# Substitutions in a Helical Minibinder Against TATA-Box-Binding Protein C

The target is TATA-box-binding protein C from Halobacteriales, and the sequence shown may be one domain of it.

Target sequence: MVNYTLVNVVAGGDLGIEVDLHNAFEDMKYLSPSYEPEEAPGLHFELPDTSVTVMLFRTGTYHLTGGENVDQIKEAYNELVDILEEHLGLKVVIEEPDVRNLVYNGNIGQEVNLEAVALDLHEDVEYDPTLSPGLNYRKKEYRGLFTLYRTGSYIYTGNPDPLDAKKALESFNEELRQLLD

Starting binder, the first working design: DDDKKKFIFKQLIYIAIEIAEELFENGRMSESTYRKITKFLIEAMGSPNPEDRKALANLLEVLEELR

Folding the sequences together gives this model.
Amino acid sequence: MVNYTLVNVVAGGDLGIEVDLHNAFEDMKYLSPSYEPEEAPGLHFELPDTSVTVMLFRTGTYHLTGGENVDQIKEAYNELVDILEEHLGLKVVIEEPDVRNLVYNGNIGQEVNLEAVALDLHEDVEYDPTLSPGLNYRKKEYRGLFTLYRTGSYIYTGNPDPLDAKKALESFNEELRQLLD
Amino acid sequence: DDDKKKFIFKQLIYIAIEIAEELFENGRMSESTYRKITKFLIEAMGSPNPEDRKALANLLEVLEELR
């Protein structure tokens, strides 16, 4: 049985204008935003109704992240539009965001010898246990990447298309099952 | 608090992965650069430290300018 779950949705769009993040930070203090330009570019805050996180960059690029499904992202977008129109004025044209990254957690159902997997999958794999416990795997046929752990748990991220992601997830699980049999 | 900092850091990682993937798919990033960036992002997500947070911030700045 293939067992994976969508756990994070990242969507993004563009305001079409550059943003003065310092002014935005001061105008939106009721949201308890974070703006630490010496540590990270951008302004981030949590939307009060949806709890989705907004990350807004000086270039006008924005991201809605931390949502568990696309419907929640749509609700967050509507909430964001209201906030930005109130604080940035009525001239901002905000295009609906595109889904850009679907993050899945899964498990192949058994413990894994990561060194053996790395030898078998060779060119598609990066594994250095001195740097990370995870084995990185990118199959060229599918967008995104997998990180596989000794427990059989894995993370899949970097694919915006849910149908394509499903194909990649199912292909990955089948390949690993055959390799470990 | 630590849980909120970890959550925000993960979100920044996911954003950086999305940008790197876009640049790579559009031919604007070499495969070797893409592999170095995604390797860093996944390793940092599993075991973040103060140097990784600063490195991620710098990387995001560069990635946003390249987009």

Structures and outcomes alike were computed, not measured: each variant was judged by how favorably a structure prediction model rated its interface with the target.

1. Grafting Tyr14Ile and Arg53Tyr onto the working design was predicted to loosen its grip on the target greatly, so neither was kept. Tyr14, on the binder's first helix, had packed against the target's Asn8 and Val103, while its backbone hydrogen-bonded to Asn101. Arg53, on the third helix, only grazed the target's Glu39. The model could not place the variant reliably, so its new contacts cannot be described. Isoleucine lacks tyrosine's aromatic ring, which may have mattered, but the two substitutions were not tested apart.

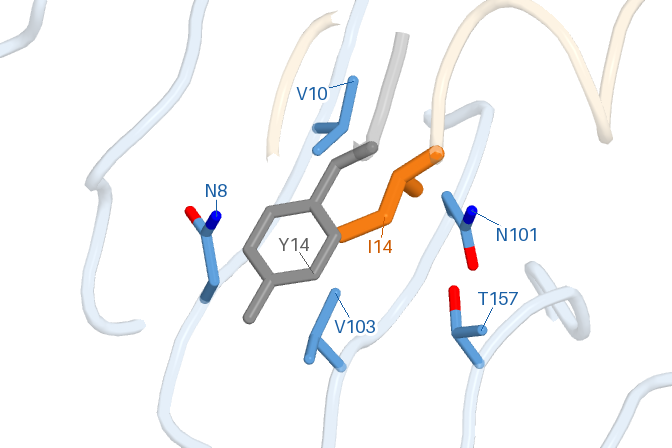
Close-up of Tyr14Ile, with the old side chain in gray, the new one in orange and target residues Asn8, Val10, Asn101, Val103 and Thr157 in blue. Here and below, any dashes link polar atoms that lie close in one sampled model; the text goes by what most predictions agree on, which may be fewer bonds.

2. The variant carrying Glu43Asp and Ala57Gln was predicted to lose affinity, and the working design stood. On the second helix, Glu43 had packed on the target's Leu131 and Ser132; Asp43 instead hydrogen-bonded to Ser132. On the third helix, Ala57 had packed on the target's Pro41, whereas Gln57 hydrogen-bonded to the backbone of Pro37. Nearby, the binder's Leu60 lost its contact with Pro41 and Glu64 its contact with Phe57. A long polar side chain probably suits this proline-lined spot less well than a small nonpolar one, though Glu43Asp may share the blame.

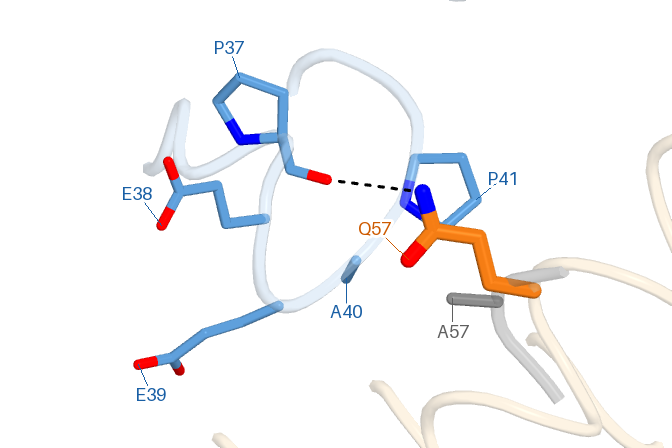
Close-up of Ala57Gln beside target residues Pro37, Glu38, Glu39, Ala40 and Pro41.

3. Against the target, the variant with Ile8Asn and Leu12Phe was predicted to perform far worse than the working design, which was retained. Both positions lie on the first helix. Ile8 had packed on the target's His44 and Met55, and Leu12 on Met55 as well. No dependable placement emerged for the variant. Asparagine is polar where isoleucine was greasy, a likely handicap beside Met55; what the larger phenylalanine contributed cannot be separated out.

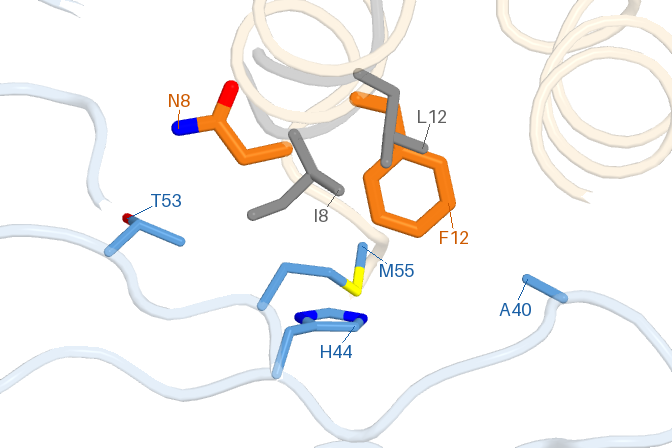
Close-up of Leu12Phe and Ile8Asn with target residues Ala40, His44, Thr53 and Met55.

4. With Ile8Thr and Gln11Leu in place, the binder was predicted to bind the target much less readily, and the pair was dropped. Ile8 had the contacts with His44 and Met55 described above. Gln11, one turn along the first helix, had hydrogen-bonded to the target's Asn8 and Thr65 and to the backbone of Gly66, while packing on Met55 and Thr65. The variant's pose was again too uncertain to read. Leucine cannot form side-chain hydrogen bonds, so losing those of Gln11 is a plausible cause, alongside the loss of Ile8.

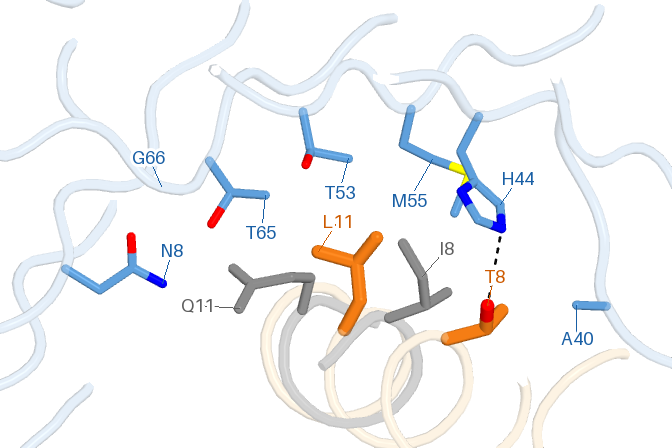
Close-up of Gln11Leu and Ile8Thr with target residues Asn8, Ala40, His44, Thr53, Met55, Thr65 and Gly66.

5. The modelled affinity of the variant with Glu21Leu and Ile42Val, set against the working design, came out behind, and the working design was unchanged. Glu21, on the first helix, had formed salt bridges with the target's Arg138 and Arg143; Leu21 merely skimmed Gly158 and Pro160. Ile42, on the second helix, had packed on Asn136, Leu145 and Thr147, and the shorter valine kept only the last two. The binder's Glu25 shifted its salt bridge from Arg138 to Arg143, and Thr38 gained a hydrogen bond to Arg138. An uncharged leucine cannot pair with arginine, which probably hurt, but the smaller Val42 may have contributed.

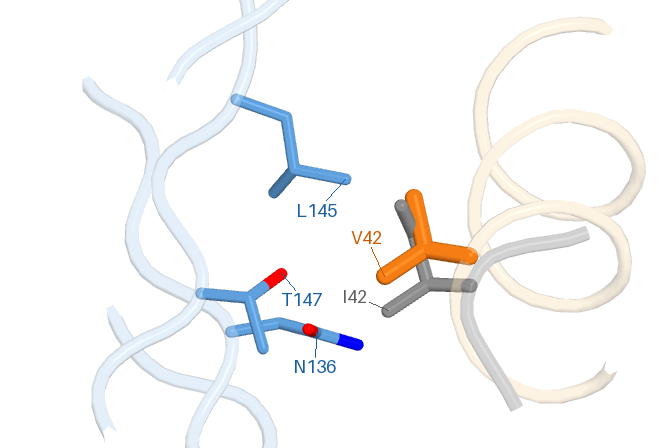
Close-up of Ile42Val with target residues Asn136, Leu145 and Thr147.

6. Grafting Gln11Met and Ala57Tyr onto the working design was predicted to loosen its grip on the target severely, and both were discarded. Gln11 had its hydrogen bonds to Asn8, Thr65 and the Gly66 backbone; Ala57 had its small contact with Pro41. The model gave no trustworthy pose for the variant. Methionine, like leucine, cannot replace glutamine's side-chain hydrogen bonds, a likely factor, though the bulky Tyr57 could equally be responsible.

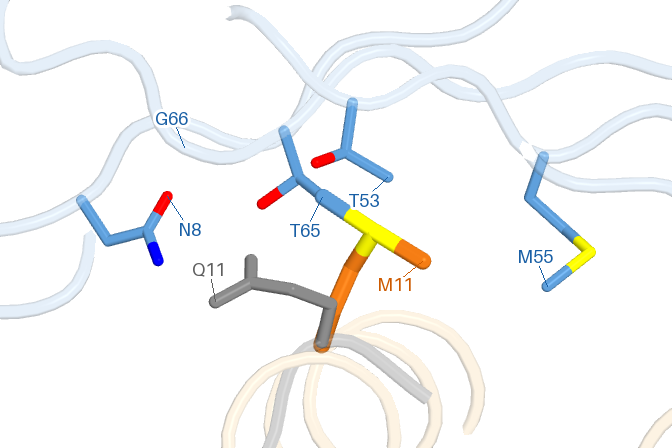
Close-up of Gln11Met with target residues Asn8, Thr53, Met55, Thr65 and Gly66.

7. The Ile42Lys variant was predicted to lose a great deal of affinity, and Ile42 was kept. This substitution was made alone, so the outcome belongs to it. Ile42 had packed on the target's Asn136, Leu145 and Thr147, and the model could not settle where the lysine variant would sit. Placing a positive charge where a nonpolar side chain had met Leu145 is the probable reason.

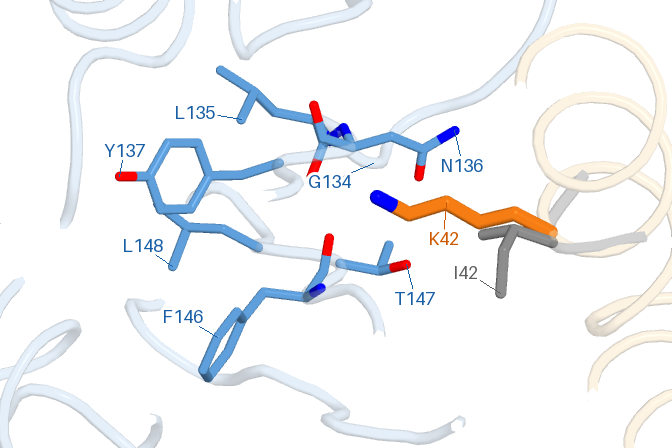
Close-up of Ile42Lys, the variant laid onto the earlier design's pose, with target residues Gly134, Leu135, Asn136, Tyr137, Phe146, Thr147 and Leu148.

8. Against the target, the Glu18Ala variant was predicted to perform better than the working design, and it became the new working design. Glu18, on the first helix, had packed on the target's Arg100 and Asn101 and formed a salt bridge with Arg100; Ala18 kept only the packing on Arg100. Elsewhere, Glu25 gained a salt bridge with Arg143, while Glu21 lost its salt bridge with Arg138 but kept the one with Arg143. The substitution stood alone, so the gain is its own, yet these contacts do not explain why giving up a salt bridge should help.

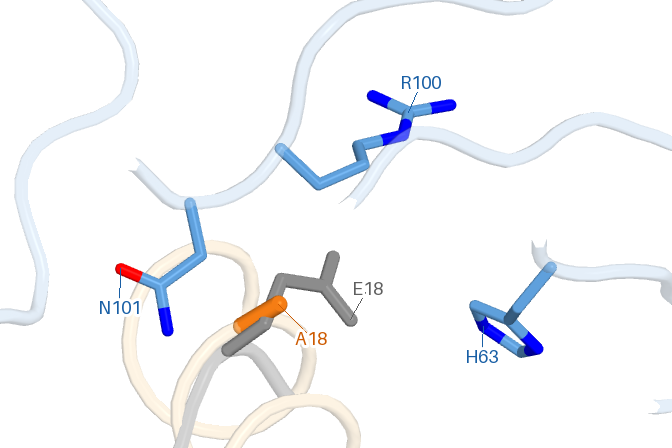
Close-up of Glu18Ala with target residues His63, Arg100 and Asn101.

9. With Ile15Val and Glu25Asp in place, the binder was predicted to bind the target far less readily, and the Ala18 design carried on. Ile15, on the first helix, had packed on the target's Met55 and His63; Val15 kept only His63. Asp25 retained both the packing and the salt bridge that Glu25 had made with Arg143. Valine's smaller side chain may explain the lost Met55 contact, but so modest a change in contacts hardly accounts for so large a predicted drop.

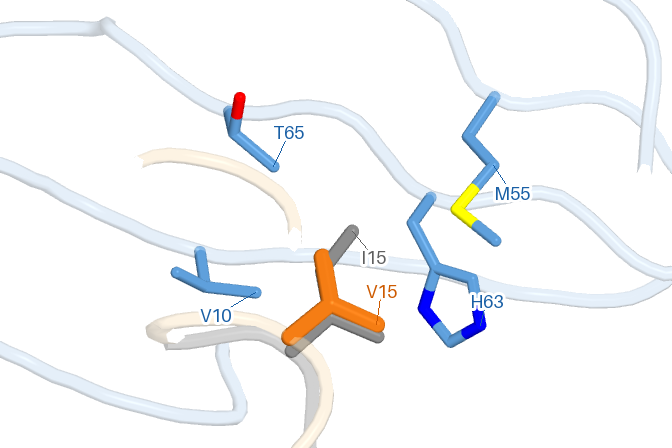
Close-up of Ile15Val with target residues Val10, Met55, His63 and Thr65.

10. The computed affinity of the variant with Met45Leu and Glu64Asp, set against the working design, came out ahead, and both substitutions were carried forward. On the second helix, Met45 had scarcely met the target's Ile155, whereas Leu45 packed on it. On the third helix, Glu64 had packed on Phe57 and Thr61; Asp64 also reached Thr59 and hydrogen-bonded to both threonines. The binder's Arg67 gained packing on Thr61 and a hydrogen bond to His63. The new polar pairing with the threonines is a likely benefit, but the two changes cannot be credited separately.

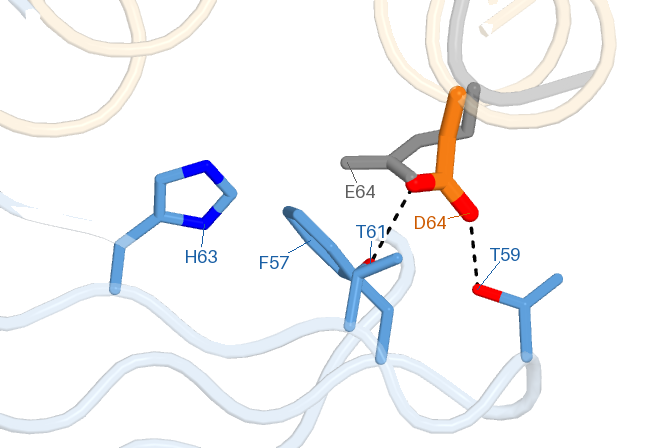
Close-up of Glu64Asp with target residues Phe57, Thr59, Thr61 and His63.

11. Grafting Ile8Thr and Arg35Lys onto the working design was predicted to loosen its grip on the target greatly, and neither was adopted. Thr8 held no lasting contact where Ile8 had packed on His44 and Met55. On the second helix, Lys35 still packed on the target's Arg138 but lost the backbone hydrogen bond that Arg35 had made there. Gln11 also lost its hydrogen bonds to Asn8, Thr65 and the Gly66 backbone. Threonine is smaller and more polar than isoleucine, which probably weakened the nonpolar contact, though Arg35Lys came with it.

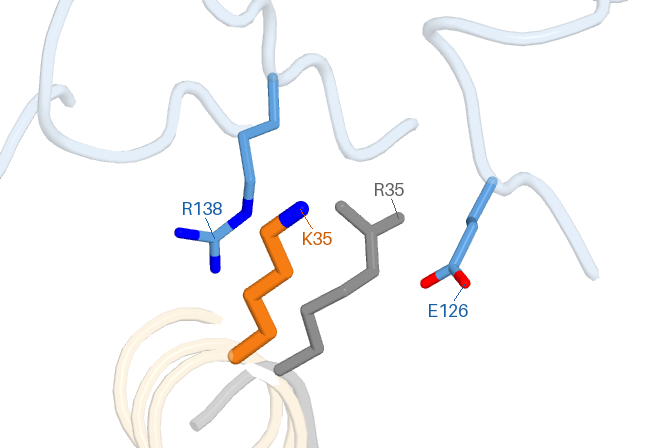
Close-up of Arg35Lys with target residues Glu126 and Arg138.

12. The variant with Ile17Leu and Glu21Ile was predicted to lose affinity, leaving the working design in place. Both positions are on the first helix. Leu17 packed on the target's Thr157 just as Ile17 had. Glu21 had paired with Arg143 and packed on Gly158; Ile21 kept Gly158 and added Asn101, but gave up the salt bridge. That lost charge pairing is the likelier cause, although Ile17Leu was not tested alone.

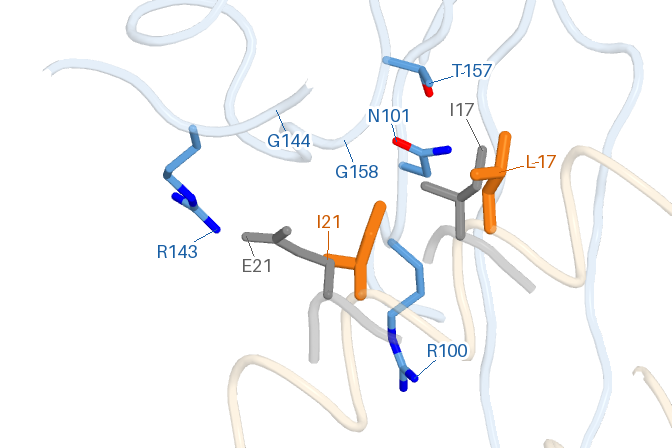
Close-up of Glu21Ile and Ile17Leu with target residues Arg100, Asn101, Arg143, Gly144, Thr157 and Gly158.

13. Against the target, the variant with Glu21Asp and Ala57Leu was predicted to perform far worse than the working design, which remained. Asp21 preserved the salt bridge with Arg143 but lost the packing on Gly158. Leu57 touched more of the target than Ala57 had, packing on Glu38 and Glu39 as well as Ala40. Asp64 lost its packing on Thr59. The contacts do not explain so large a predicted loss, and extra contact at position 57 evidently did not rescue the variant.

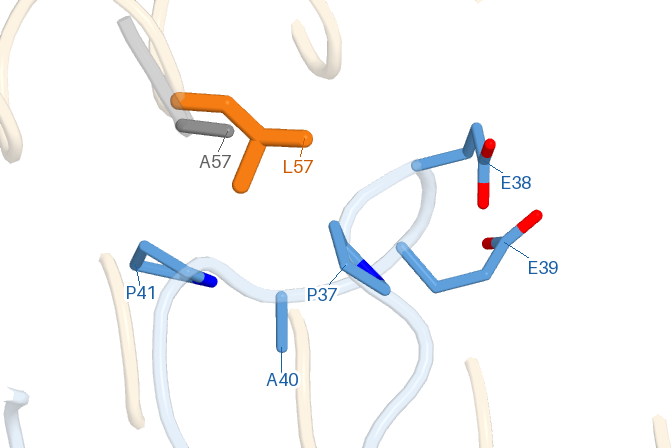
Close-up of Ala57Leu with target residues Pro37, Glu38, Glu39, Ala40 and Pro41.

14. With Phe7His and Arg35Asp in place, the binder was predicted to bind the target less readily, and the working design was retained. On the first helix, Phe7 had lightly touched the target's Thr53 and Gly66; His7 touched Glu46 and Thr53 just as lightly. Asp35 formed a salt bridge with Arg138 but sat near Glu126, which carries the same charge. Tyr14 also lost its backbone hydrogen bond to Asn101. Repulsion from Glu126 may have offset the new salt bridge, though Phe7His could have played a part.

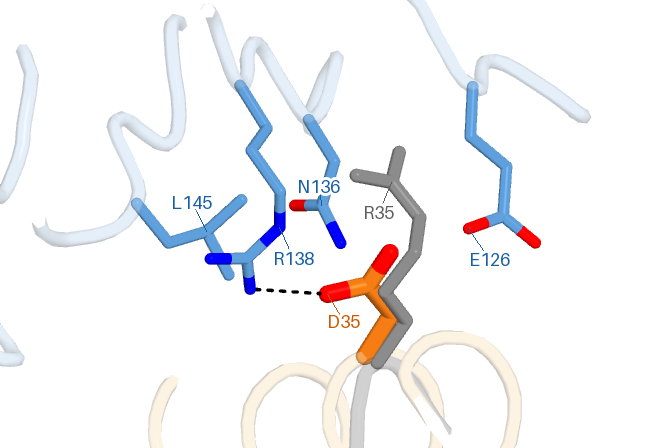
Close-up of Arg35Asp, the old binder laid onto the new pose, with target residues Glu126, Asn136, Arg138 and Leu145.

15. The predicted affinity of the variant with Lys4Arg and Arg67Gln, set against the working design, came out ahead, and both substitutions were taken up. Lys4, near the start of the first helix, had made no lasting contact; Arg4 lightly touched the target's His44, Phe45, Glu46 and Thr53. Arg67, at the binder's end, had packed on Thr61 and hydrogen-bonded to His63, while Gln67 hydrogen-bonded to Arg100 instead. An uncharged glutamine avoids setting positive against positive beside Arg100, a plausible advantage, but the pair was tested only together.

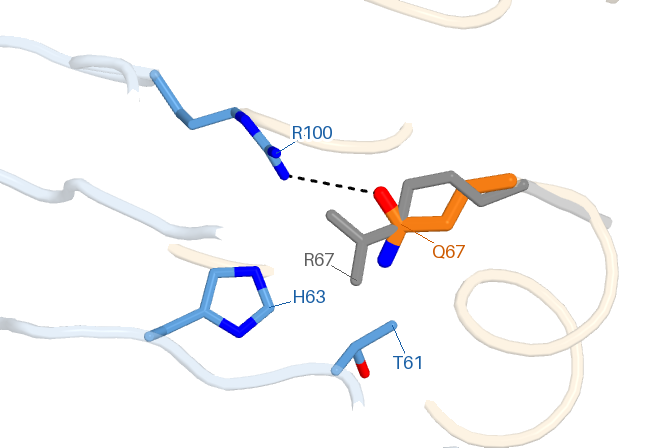
Close-up of Arg67Gln with target residues Thr61, His63 and Arg100.

The overall best was this last working design, carrying Lys4Arg, Glu18Ala, Met45Leu, Glu64Asp and Arg67Gln. It was predicted to bind far better than the starting binder.

Final binder: DDDRKKFIFKQLIYIAIAIAEELFENGRMSESTYRKITKFLIEALGSPNPEDRKALANLLEVLDELQ

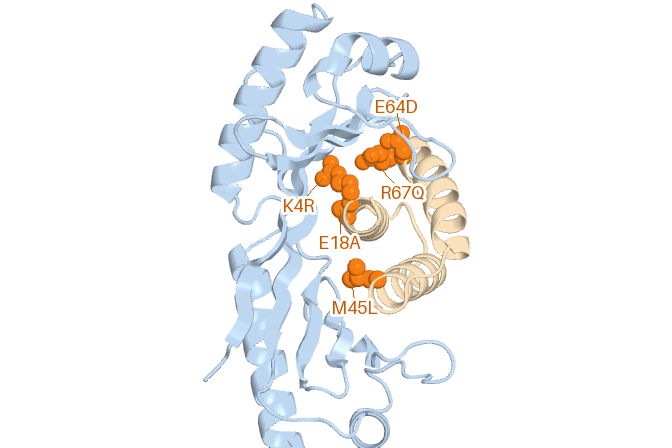
The whole final complex, with the target in pale blue, the binder in pale orange and the side chains that differ from the start as orange spheres.

## What this target wants from a binder

The predictions favor a first helix with nonpolar side chains at positions 8, 12 and 15, facing the target's His44, Met55 and His63. Isoleucine at 8 looks important, since every variant with a polar replacement there fell far behind, always with a partner substitution. Position 11 favors glutamine, which hydrogen-bonds to Asn8, Thr65 and the Gly66 backbone; both nonpolar replacements came in losing pairs. Tyr14 also seems worth keeping, on the evidence of one paired test.

The target's arginines favor acidic partners, but selectively. Glu21 pairs with Arg143, and both variants that removed its charge were predicted to be worse. At position 18, however, alanine alone was favored over glutamate; in the final model, Glu22 and Gln67 meet Arg100 instead.

On the second helix, position 42 needs a nonpolar side chain against Leu145: lysine alone was predicted to be very harmful, and valine lost in a pair. Arg35, which pairs with Glu126, was favored over lysine and aspartate, again only in pairs. Leucine at 45 and aspartate at 64, the latter beside Thr59 and Thr61, were favored together. Position 57 is best left as small alanine, since glutamine, tyrosine and leucine all appeared in losing pairs.

The predictions therefore advise against polar or charged groups in the nonpolar patches, against losing the hydrogen bonds of Gln11, and against assuming that more contacts, or another salt bridge, will improve the predicted affinity.